User: The target is an HTH hxlR-type domain-containing protein.

Target sequence: METDPTKPKDFMKNCPIDNTFKIIGKKFTIHIIRNMAMFGQTRFNQMIGSIEDVNPKTLSARLKEMEKSGLITRKVYDEAPIRVEYNLTKKGKDLQGILDQMAAFSMKHDPKKIFKDGKPHTYKQVFKKPVALLN

Starting binder: MKLTKAEWAERIGQIIDEIVVLRQRKEEAGREEEADRFNDELNEIHAKLKSGSASDAQIFRELEELRRRILAS

This is the structural model for those sequences.
Amino acid sequence: METDPTKPKDFMKNCPIDNTFKIIGKKFTIHIIRNMAMFGQTRFNQMIGSIEDVNPKTLSARLKEMEKSGLITRKVYDEAPIRVEYNLTKKGKDLQGILDQMAAFSMKHDPKKIFKDGKPHTYKQVFKKPVALLN
Amino acid sequence: MKLTKAEWAERIGQIIDEIVVLRQRKEEAGREEEADRFNDELNEIHAKLKSGSASDAQIFRELEELRRRILAS
């Protein structure tokens, strides 16, 4: 019995959606990525101050898990005072398209929660650029 | 003298960043239980900051004391 790459179930060892969920599915992980990718945040204090309801212990744990998963790097600058920066890897940056599609979903299906006029809008209409694609 | 709100925010943010690094170094050295206790203390101080139950100066002093204890441990 041979695997056939044109028949995904026969070719794949694991569900790719499930794999990605295990990486980004914990509380706050996607918000950290959003803030790093869209708002340019690189410091712990920026994230702790802007991500609603996260505490330092939870944020520390999430950042450690994200680093272990290859989504971010941590760089310590031996300065006075000591400084640390977290930066998205290429793998982490590639999650931008998922963020864009999450936004697009809500803009289409839950417009009354998202927009003051309560009407559906597309991602392109709002941001004047297409949803990011992996390539 | 008296710092502005923005100046306090910057100083508090910088010392939080430093505490996070120092705690992580204790973890990397195999002192996970101690590092976890420091993390709990940081959570308590942060909760006071978020709620506004203590002044910025009080928060900064508590963070300075926590940093000193981590460095001395």
């Amino acid at each position: 019995m041979e695997t056939d790459p044109t028949k995904p179930k026969d070719f794949m060892k694991n569900c790719p959606i499930d794999n990605t969920f295990k990486i980004i599915g914990k509380k706050f992980t996607i918000h950290i990525i959003r803030n790093m990718a869209m708002f340019g945040q690189t410091r712990f204090n920026q994230m702790i101050g802007s991500i609603e309801d996260v505490n330092p212990k939870t944020l520390s744990a999430r950042l450690k898990e994200m680093e272990k998963s290859g989504l971010i790097t941590r760089k310590v600058y031996d300065e006075a005072p000591i400084r640390v920066e977290y930066n998205l890897t290429k793998k982490g940056k590639d999650l931008q398209g998922i963020l864009d599609q999450m936004a697009a979903f809500s803009m289409k299906h839950d417009p009354k929660k998202i927009f003051k006029d309560g009407k559906p809008h597309t991602y392109k209409q709002v941001f004047k650029k297409p949803v990011a694609l992996l390539n | 003298m008296k710092l502005t709100k923005a100046e306090w925010a910057e100083r508090i943010g910088q010392i939080i960043d430093e505490i996070v690094v120092l705690r992580q170094r204790k973890e990397e050295a195999g002192r996970e239980e101690e590092a976890d206790r420091f993390n709990d203390e940081l959570n308590e101080i942060h909760a006071k900051l978020k709620s506004g139950s203590a002044s910025d100066a009080q928060i900064f002093r508590e963070l300075e004391e926590l940093r000193r204890r981590i460095l001395a441990s």

Model: All structures and outcomes here come from computation, not from experiment.

User: What does changing binder Asp40 to Asn do?

Model: Asp40 forms a salt bridge with target Lys57. Predicted binding is essentially unchanged, so the starting binder remains the template, the best design so far. Asn40 hydrogen-bonds to the same lysine, which may compensate.

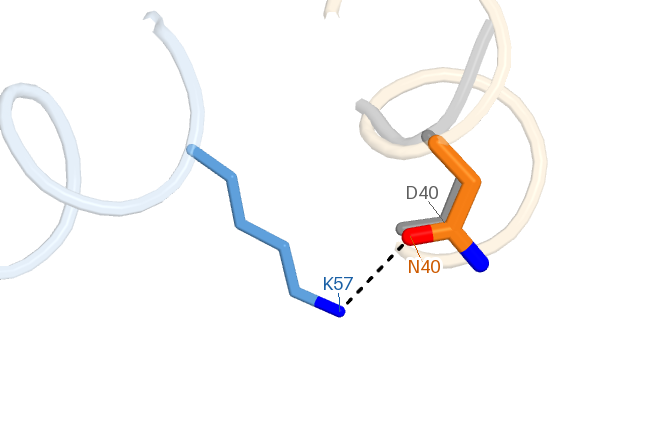
Asp40 to Asn beside target Lys57, with the old side chain gray, the new one orange and the target blue. Only one of the repeated predictions is pictured each time, with dashes for its possible hydrogen bonds; the text follows the consensus of the predictions, so the two can differ.

User: What about Arg23 to Met, Glu27 to Tyr and Asn43 to Ser?

Model: On the target, Arg23 grazes Ser60, Glu27 pairs with Lys64, and Asn43 hydrogen-bonds to Asn55 and the Lys57 backbone. This design is a predicted loss and is dropped. Met23 and Tyr27 make no lasting contact and Ser43 only skims the target, so the missing polar bonds may be responsible.

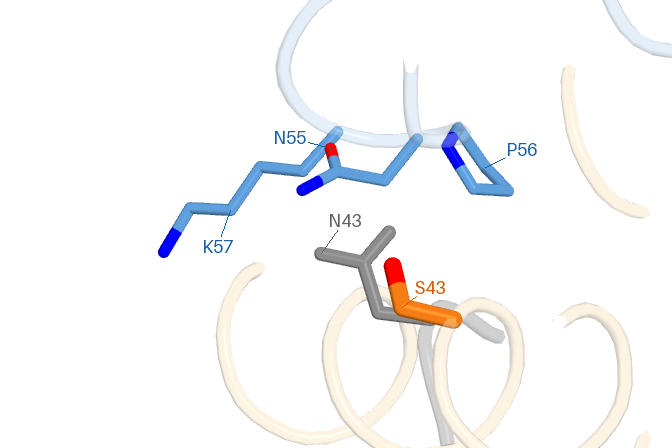
Asn43 to Ser near target Asn55, Pro56 and Lys57.

User: And Gln14 to Ile with Val20 to Ala?

Model: Gln14 brushes target Asn45 and Pro81, while Val20 rests against target Phe44. The pair is predicted to destabilize the complex, so the template stands. Ile14 meets Pro81 and Ala20 still reaches Phe44, though alanine may fill that space less well.

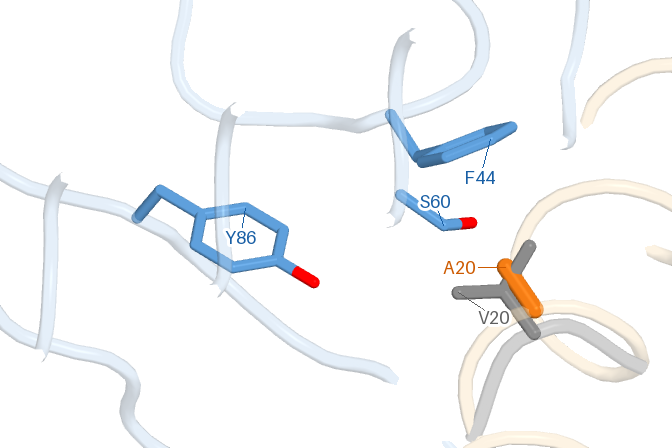
Val20 to Ala among target Phe44, Ser60 and Tyr86.

User: How do Gln24 to Ile and Leu42 to Phe fare?

Model: Gln24, in the binder's first helix, hydrogen-bonds to target Arg74; Leu42, in the second, touches target Pro56. The design is predicted to bind more tightly and becomes the template. Both positions keep their neighbors, while Ile24 adds target Val84 and Phe42 adds target Phe44. Binder Arg25 also gains a salt bridge to target Asp78. Broader nonpolar contact probably helps, though neither substitution can be credited alone.

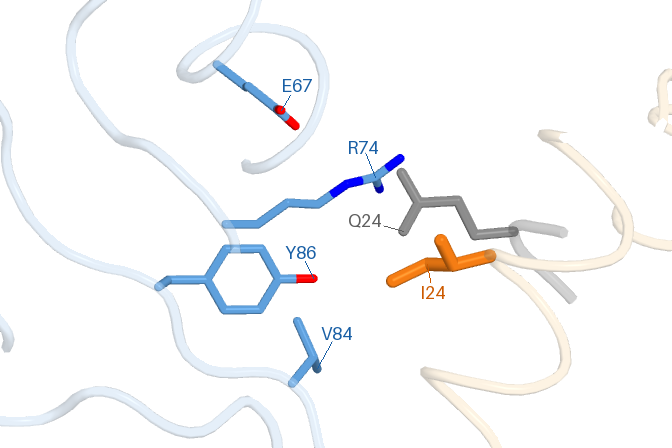
Gln24 to Ile with target Glu67, Arg74, Val84 and Tyr86.

User: What about Ile24 to Leu, Asn43 to Asp and Ser73 to Gln?

Model: Ile24 contacts target Arg74 and Val84, Asn43 contacts target Asn55 and Lys57, and Ser73 has no stable partner. A predicted loss leaves the template in place. Leu24 misses Val84, Asp43 keeps the backbone hydrogen bond to Lys57 but fits less closely, and Gln73 stays free. Looser packing is a plausible cause.

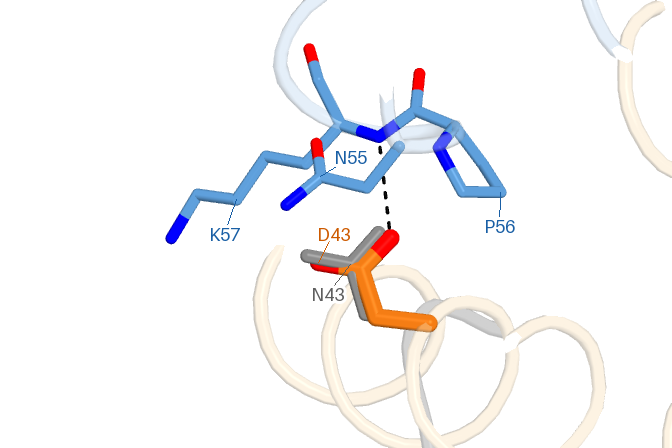
Asn43 to Asp near target Asn55, Pro56 and Lys57.

User: And Glu27 to Trp alone?

Model: Glu27 makes a salt bridge with target Lys64. The predicted loss is large, and the substitution is discarded. No reliable binding arrangement emerges, so blaming the lost charge or the bulky ring is conjecture.

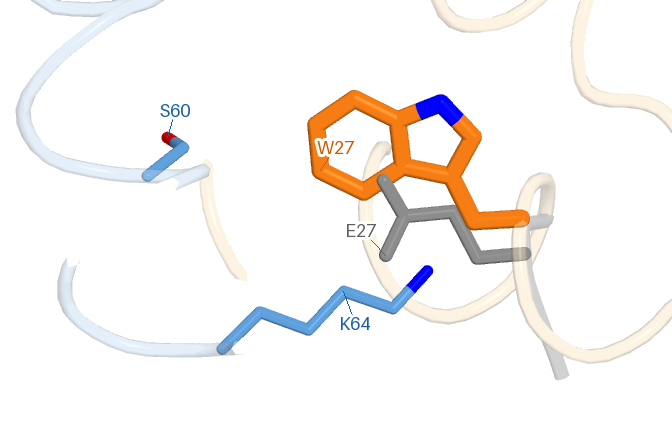
Glu27 to Trp beside target Ser60 and Lys64.

User: What comes of Gln14 to Ile, Ala54 to Ile and Arg67 to Lys?

Model: Gln14 now lies against target Pro81; the other two, in a loop and the third helix, have no regular target contact. Together the substitutions are predicted to stabilize the complex, and all enter the template. Only Ile14 touches the target, still at Pro81. A nonpolar side chain may suit that ring, but the contacts do not settle the cause.

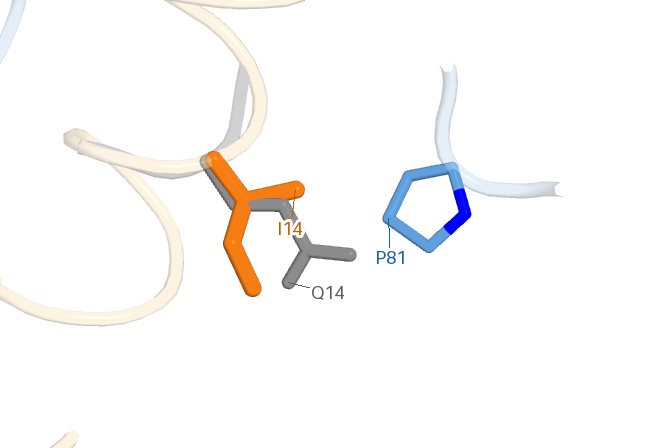
Gln14 to Ile beside target Pro81.

User: What does Glu28 to Lys do?

Model: Glu28 pairs with target Arg74. Predicted binding holds about level, and the template keeps glutamate. Lys28 scarcely reaches the arginine, suggesting that this salt bridge contributes little.

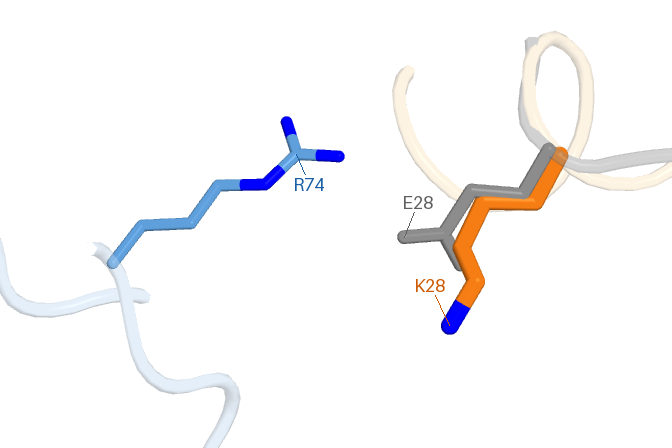
Glu28 to Lys beside target Arg74.

User: And Ile24 to Gln with Glu27 to Leu?

Model: Ile24 sits against target Arg74 and Val84, and Glu27 pairs with target Lys64. This design is predicted to bind more weakly and is set aside. Gln24 only grazes Arg74, Leu27 finds no partner, and nearby packing thins. Either substitution could be responsible.

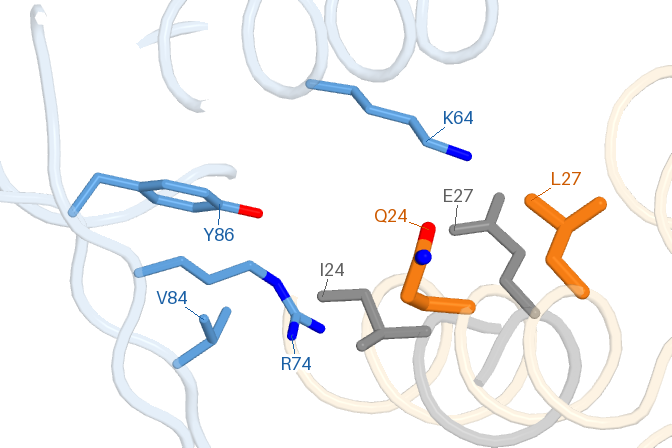
Ile24 to Gln and Glu27 to Leu with target Lys64, Arg74, Val84 and Tyr86.

User: How about Asp17 to Tyr and Asn43 to Trp?

Model: Asp17 forms a salt bridge with target Arg43 and hydrogen-bonds to target Asn45; binder Asn43 bonds to target Asn55 and Lys57. The result is a large predicted loss, so the template stays. The binder cannot be placed with confidence, perhaps because big rings cannot replace short polar groups at these sites.

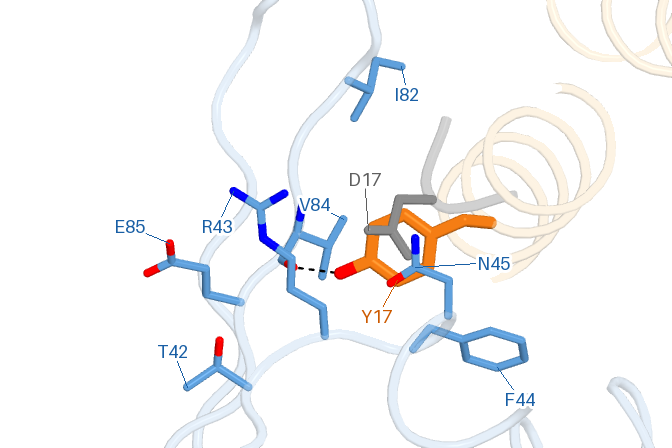
Asp17 to Tyr near target Arg43, Phe44, Asn45, Ile82 and Val84.

User: What about Val20 to Ile, Val21 to Ile and Phe42 to Met?

Model: On the target, Val20 touches Phe44 and Val84, Val21 touches Val76, Ile82, Arg83 and Val84, and Phe42 spans Phe44 and Pro56. Predicted to bind far more weakly, the design is dropped. Ile20 loses Val84, Ile21 loses Val76 and Arg83, and Met42 loses Phe44. The larger isoleucines may keep the helix from seating closely.

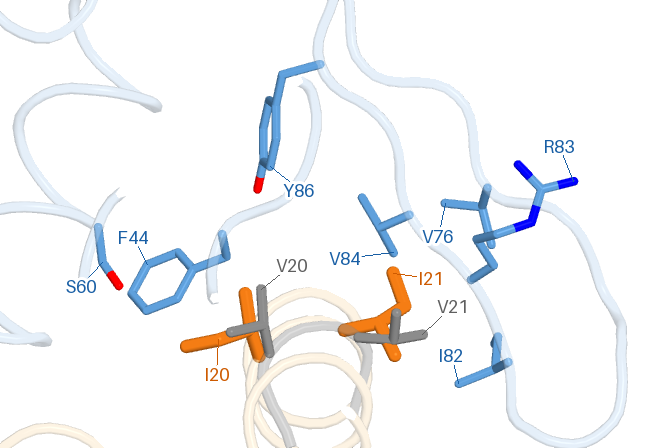
Val20 to Ile and Val21 to Ile among target Phe44, Val76, Ile82, Arg83 and Val84.

User: And Gly13 to Phe, Phe42 to Trp and Lys50 to Asp?

Model: The Gly13 backbone hydrogen-bonds to target Asn45, Phe42 contacts target Phe44 and Pro56, and Lys50 brushes target Asp53. These substitutions are predicted to destabilize the complex and are not kept. Phe13 lies against target Arg43 and Asn45, Trp42 retains both neighbors, and Asp50 has none. Binder Asp17 loses its bond to the Asn45 backbone, possibly through crowding by Phe13.

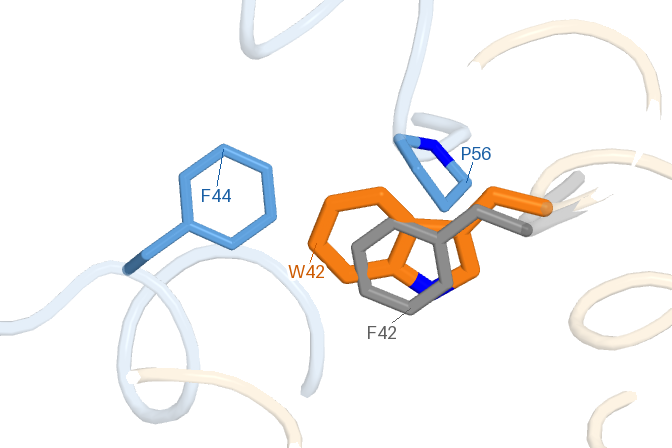
Phe42 to Trp beside target Phe44 and Pro56.

User: What happens with Asp36 to Ser and Phe42 to Thr?

Model: Asp36 pairs with target Lys57, while Phe42 spans target Phe44 and Pro56. There is a predicted loss, and the template holds. Ser36 gives up the salt bridge and the smaller Thr42 reaches only Pro56; both may contribute.

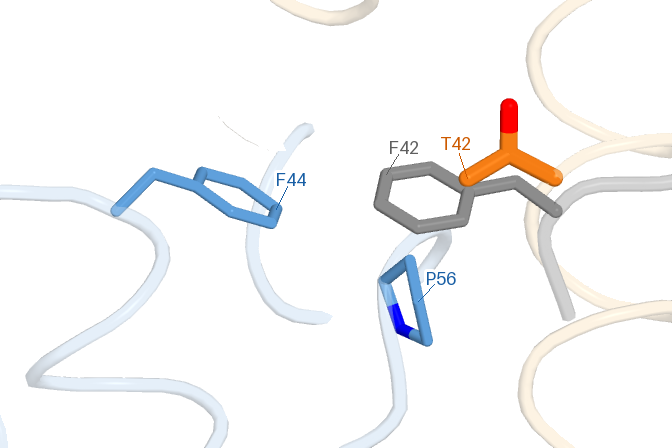
Phe42 to Thr beside target Phe44 and Pro56.

User: How do Glu18 to Gln and Val21 to Glu fare?

Model: Glu18 leans on target Pro81 and Ile82, and Val21 nestles among target Val76, Ile82, Arg83 and Val84. The pair is predicted to destabilize the complex greatly and is discarded. Gln18 makes only glancing contact, while Glu21 gains a salt bridge to target Arg74 but loses Ile82 and Arg83. Burying a charge in this largely nonpolar patch is probably costly.

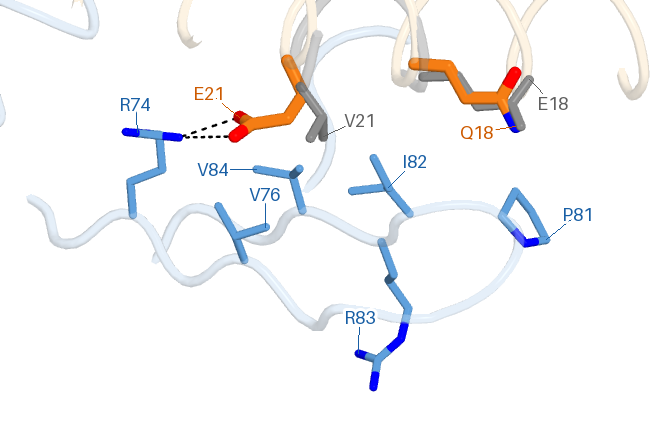
Val21 to Glu and Glu18 to Gln with target Arg74, Val76, Pro81, Ile82 and Val84.

User: And Asn43 to Asp by itself?

Model: Asn43 hydrogen-bonds to target Asn55 and the Lys57 backbone. Little change is predicted, so the template keeps asparagine. Asp43 retains both neighbors and the backbone bond, although the Asn55 bond and binder Asp36's salt bridge disappear. This hints that Leu24 caused the loss when the two appeared together.

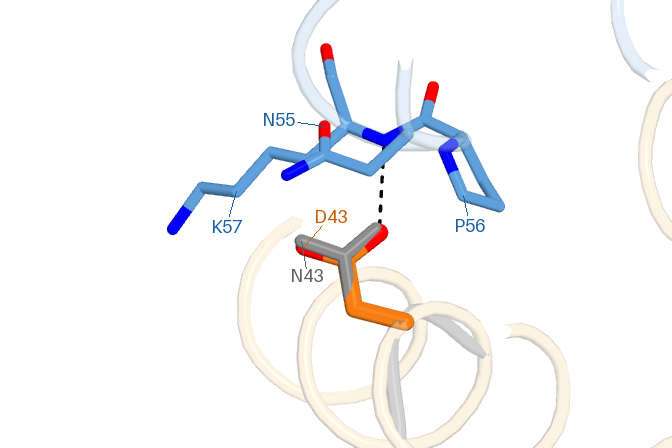
Asn43 to Asp with target Asn55, Pro56 and Lys57.

User: What does Arg23 to Leu do?

Model: In this template, Arg23 hydrogen-bonds to target Ser60. The substitution brings a predicted gain and is carried forward. Leu23 has no persistent target contact. Elsewhere, binder Ile16 gains target Ile48, while Asp17 and Phe42 lose their packing against target Arg43 and Phe44, respectively. These shifts do not clearly explain the gain.

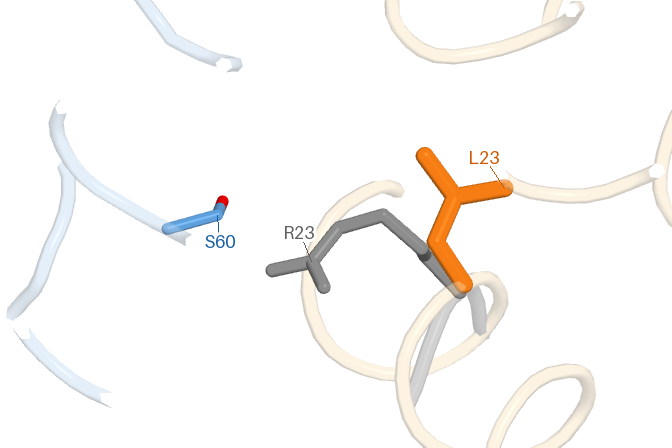
Arg23 to Leu beside target Ser60.

User: And Val20 to Leu?

Model: Val20 rests against target Phe44. The design is predicted to bind much more weakly, so valine stays. Leu20 adds target Tyr86, but binder Ile16, Val21 and Leu22 all lose contacts, suggesting that the longer side chain props the helix away.

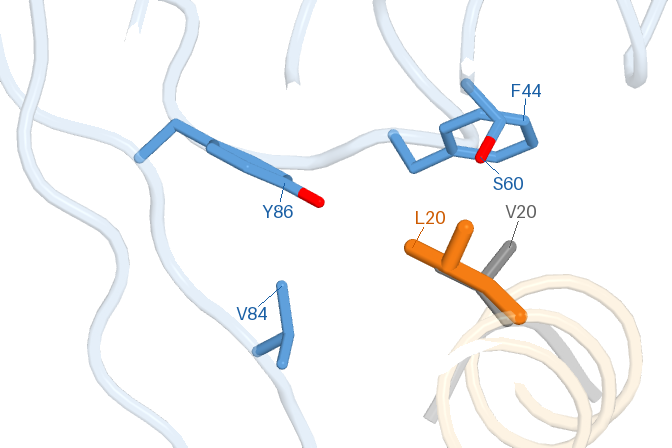
Val20 to Leu among target Phe44, Ser60, Val84 and Tyr86.

User: Which design is best overall?

Model: It combines Gln14 to Ile, Arg23 to Leu, Gln24 to Ile, Leu42 to Phe, Ala54 to Ile and Arg67 to Lys. It is predicted to bind far more tightly than the starting binder, with a confidently modelled interface.

Its sequence is: MKLTKAEWAERIGIIIDEIVVLLIRKEEAGREEEADRFNDEFNEIHAKLKSGSISDAQIFRELEELKRRILAS

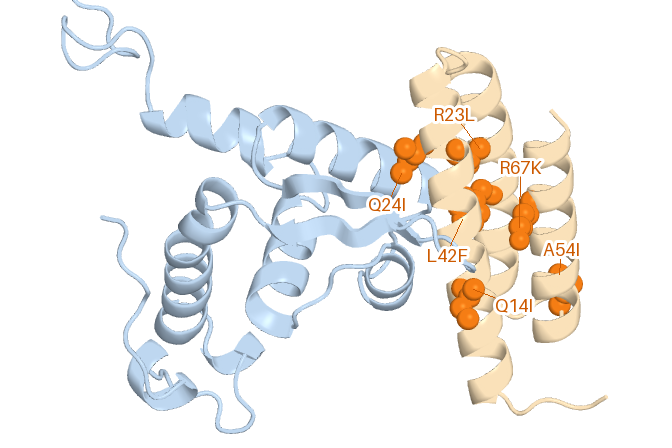
The final complex, with the target pale blue, the binder pale orange and side chains that differ from the start as orange spheres.

User: What does this target want from a binder?

Model: The predictions favor a closely fitting nonpolar face on the first helix: valines at 20 and 21 against target Phe44, Ile82 and Val84, flanked by isoleucines at 16 and 24. On the second helix they favor Phe42 against target Pro56. Leucine is preferred to arginine at binder position 23, for unclear reasons.

Short polar side chains appear to suit the neighboring sites, with Asp17 at target Asn45 and Asn or Asp at binder position 43 beside the target's Lys57 backbone. The salt bridges from binder Glu28 and Asp40 each seem dispensable. Glu27 is safer kept, since every design replacing it is a predicted loss, even though its bridge is absent from the final model.

The predictions argue against resizing Val20, enlarging or charging Val21, and placing bulky rings at binder positions 13, 17, 27 or 43. Of these warnings, only Val20 to Leu and Glu27 to Trp rest on single substitutions.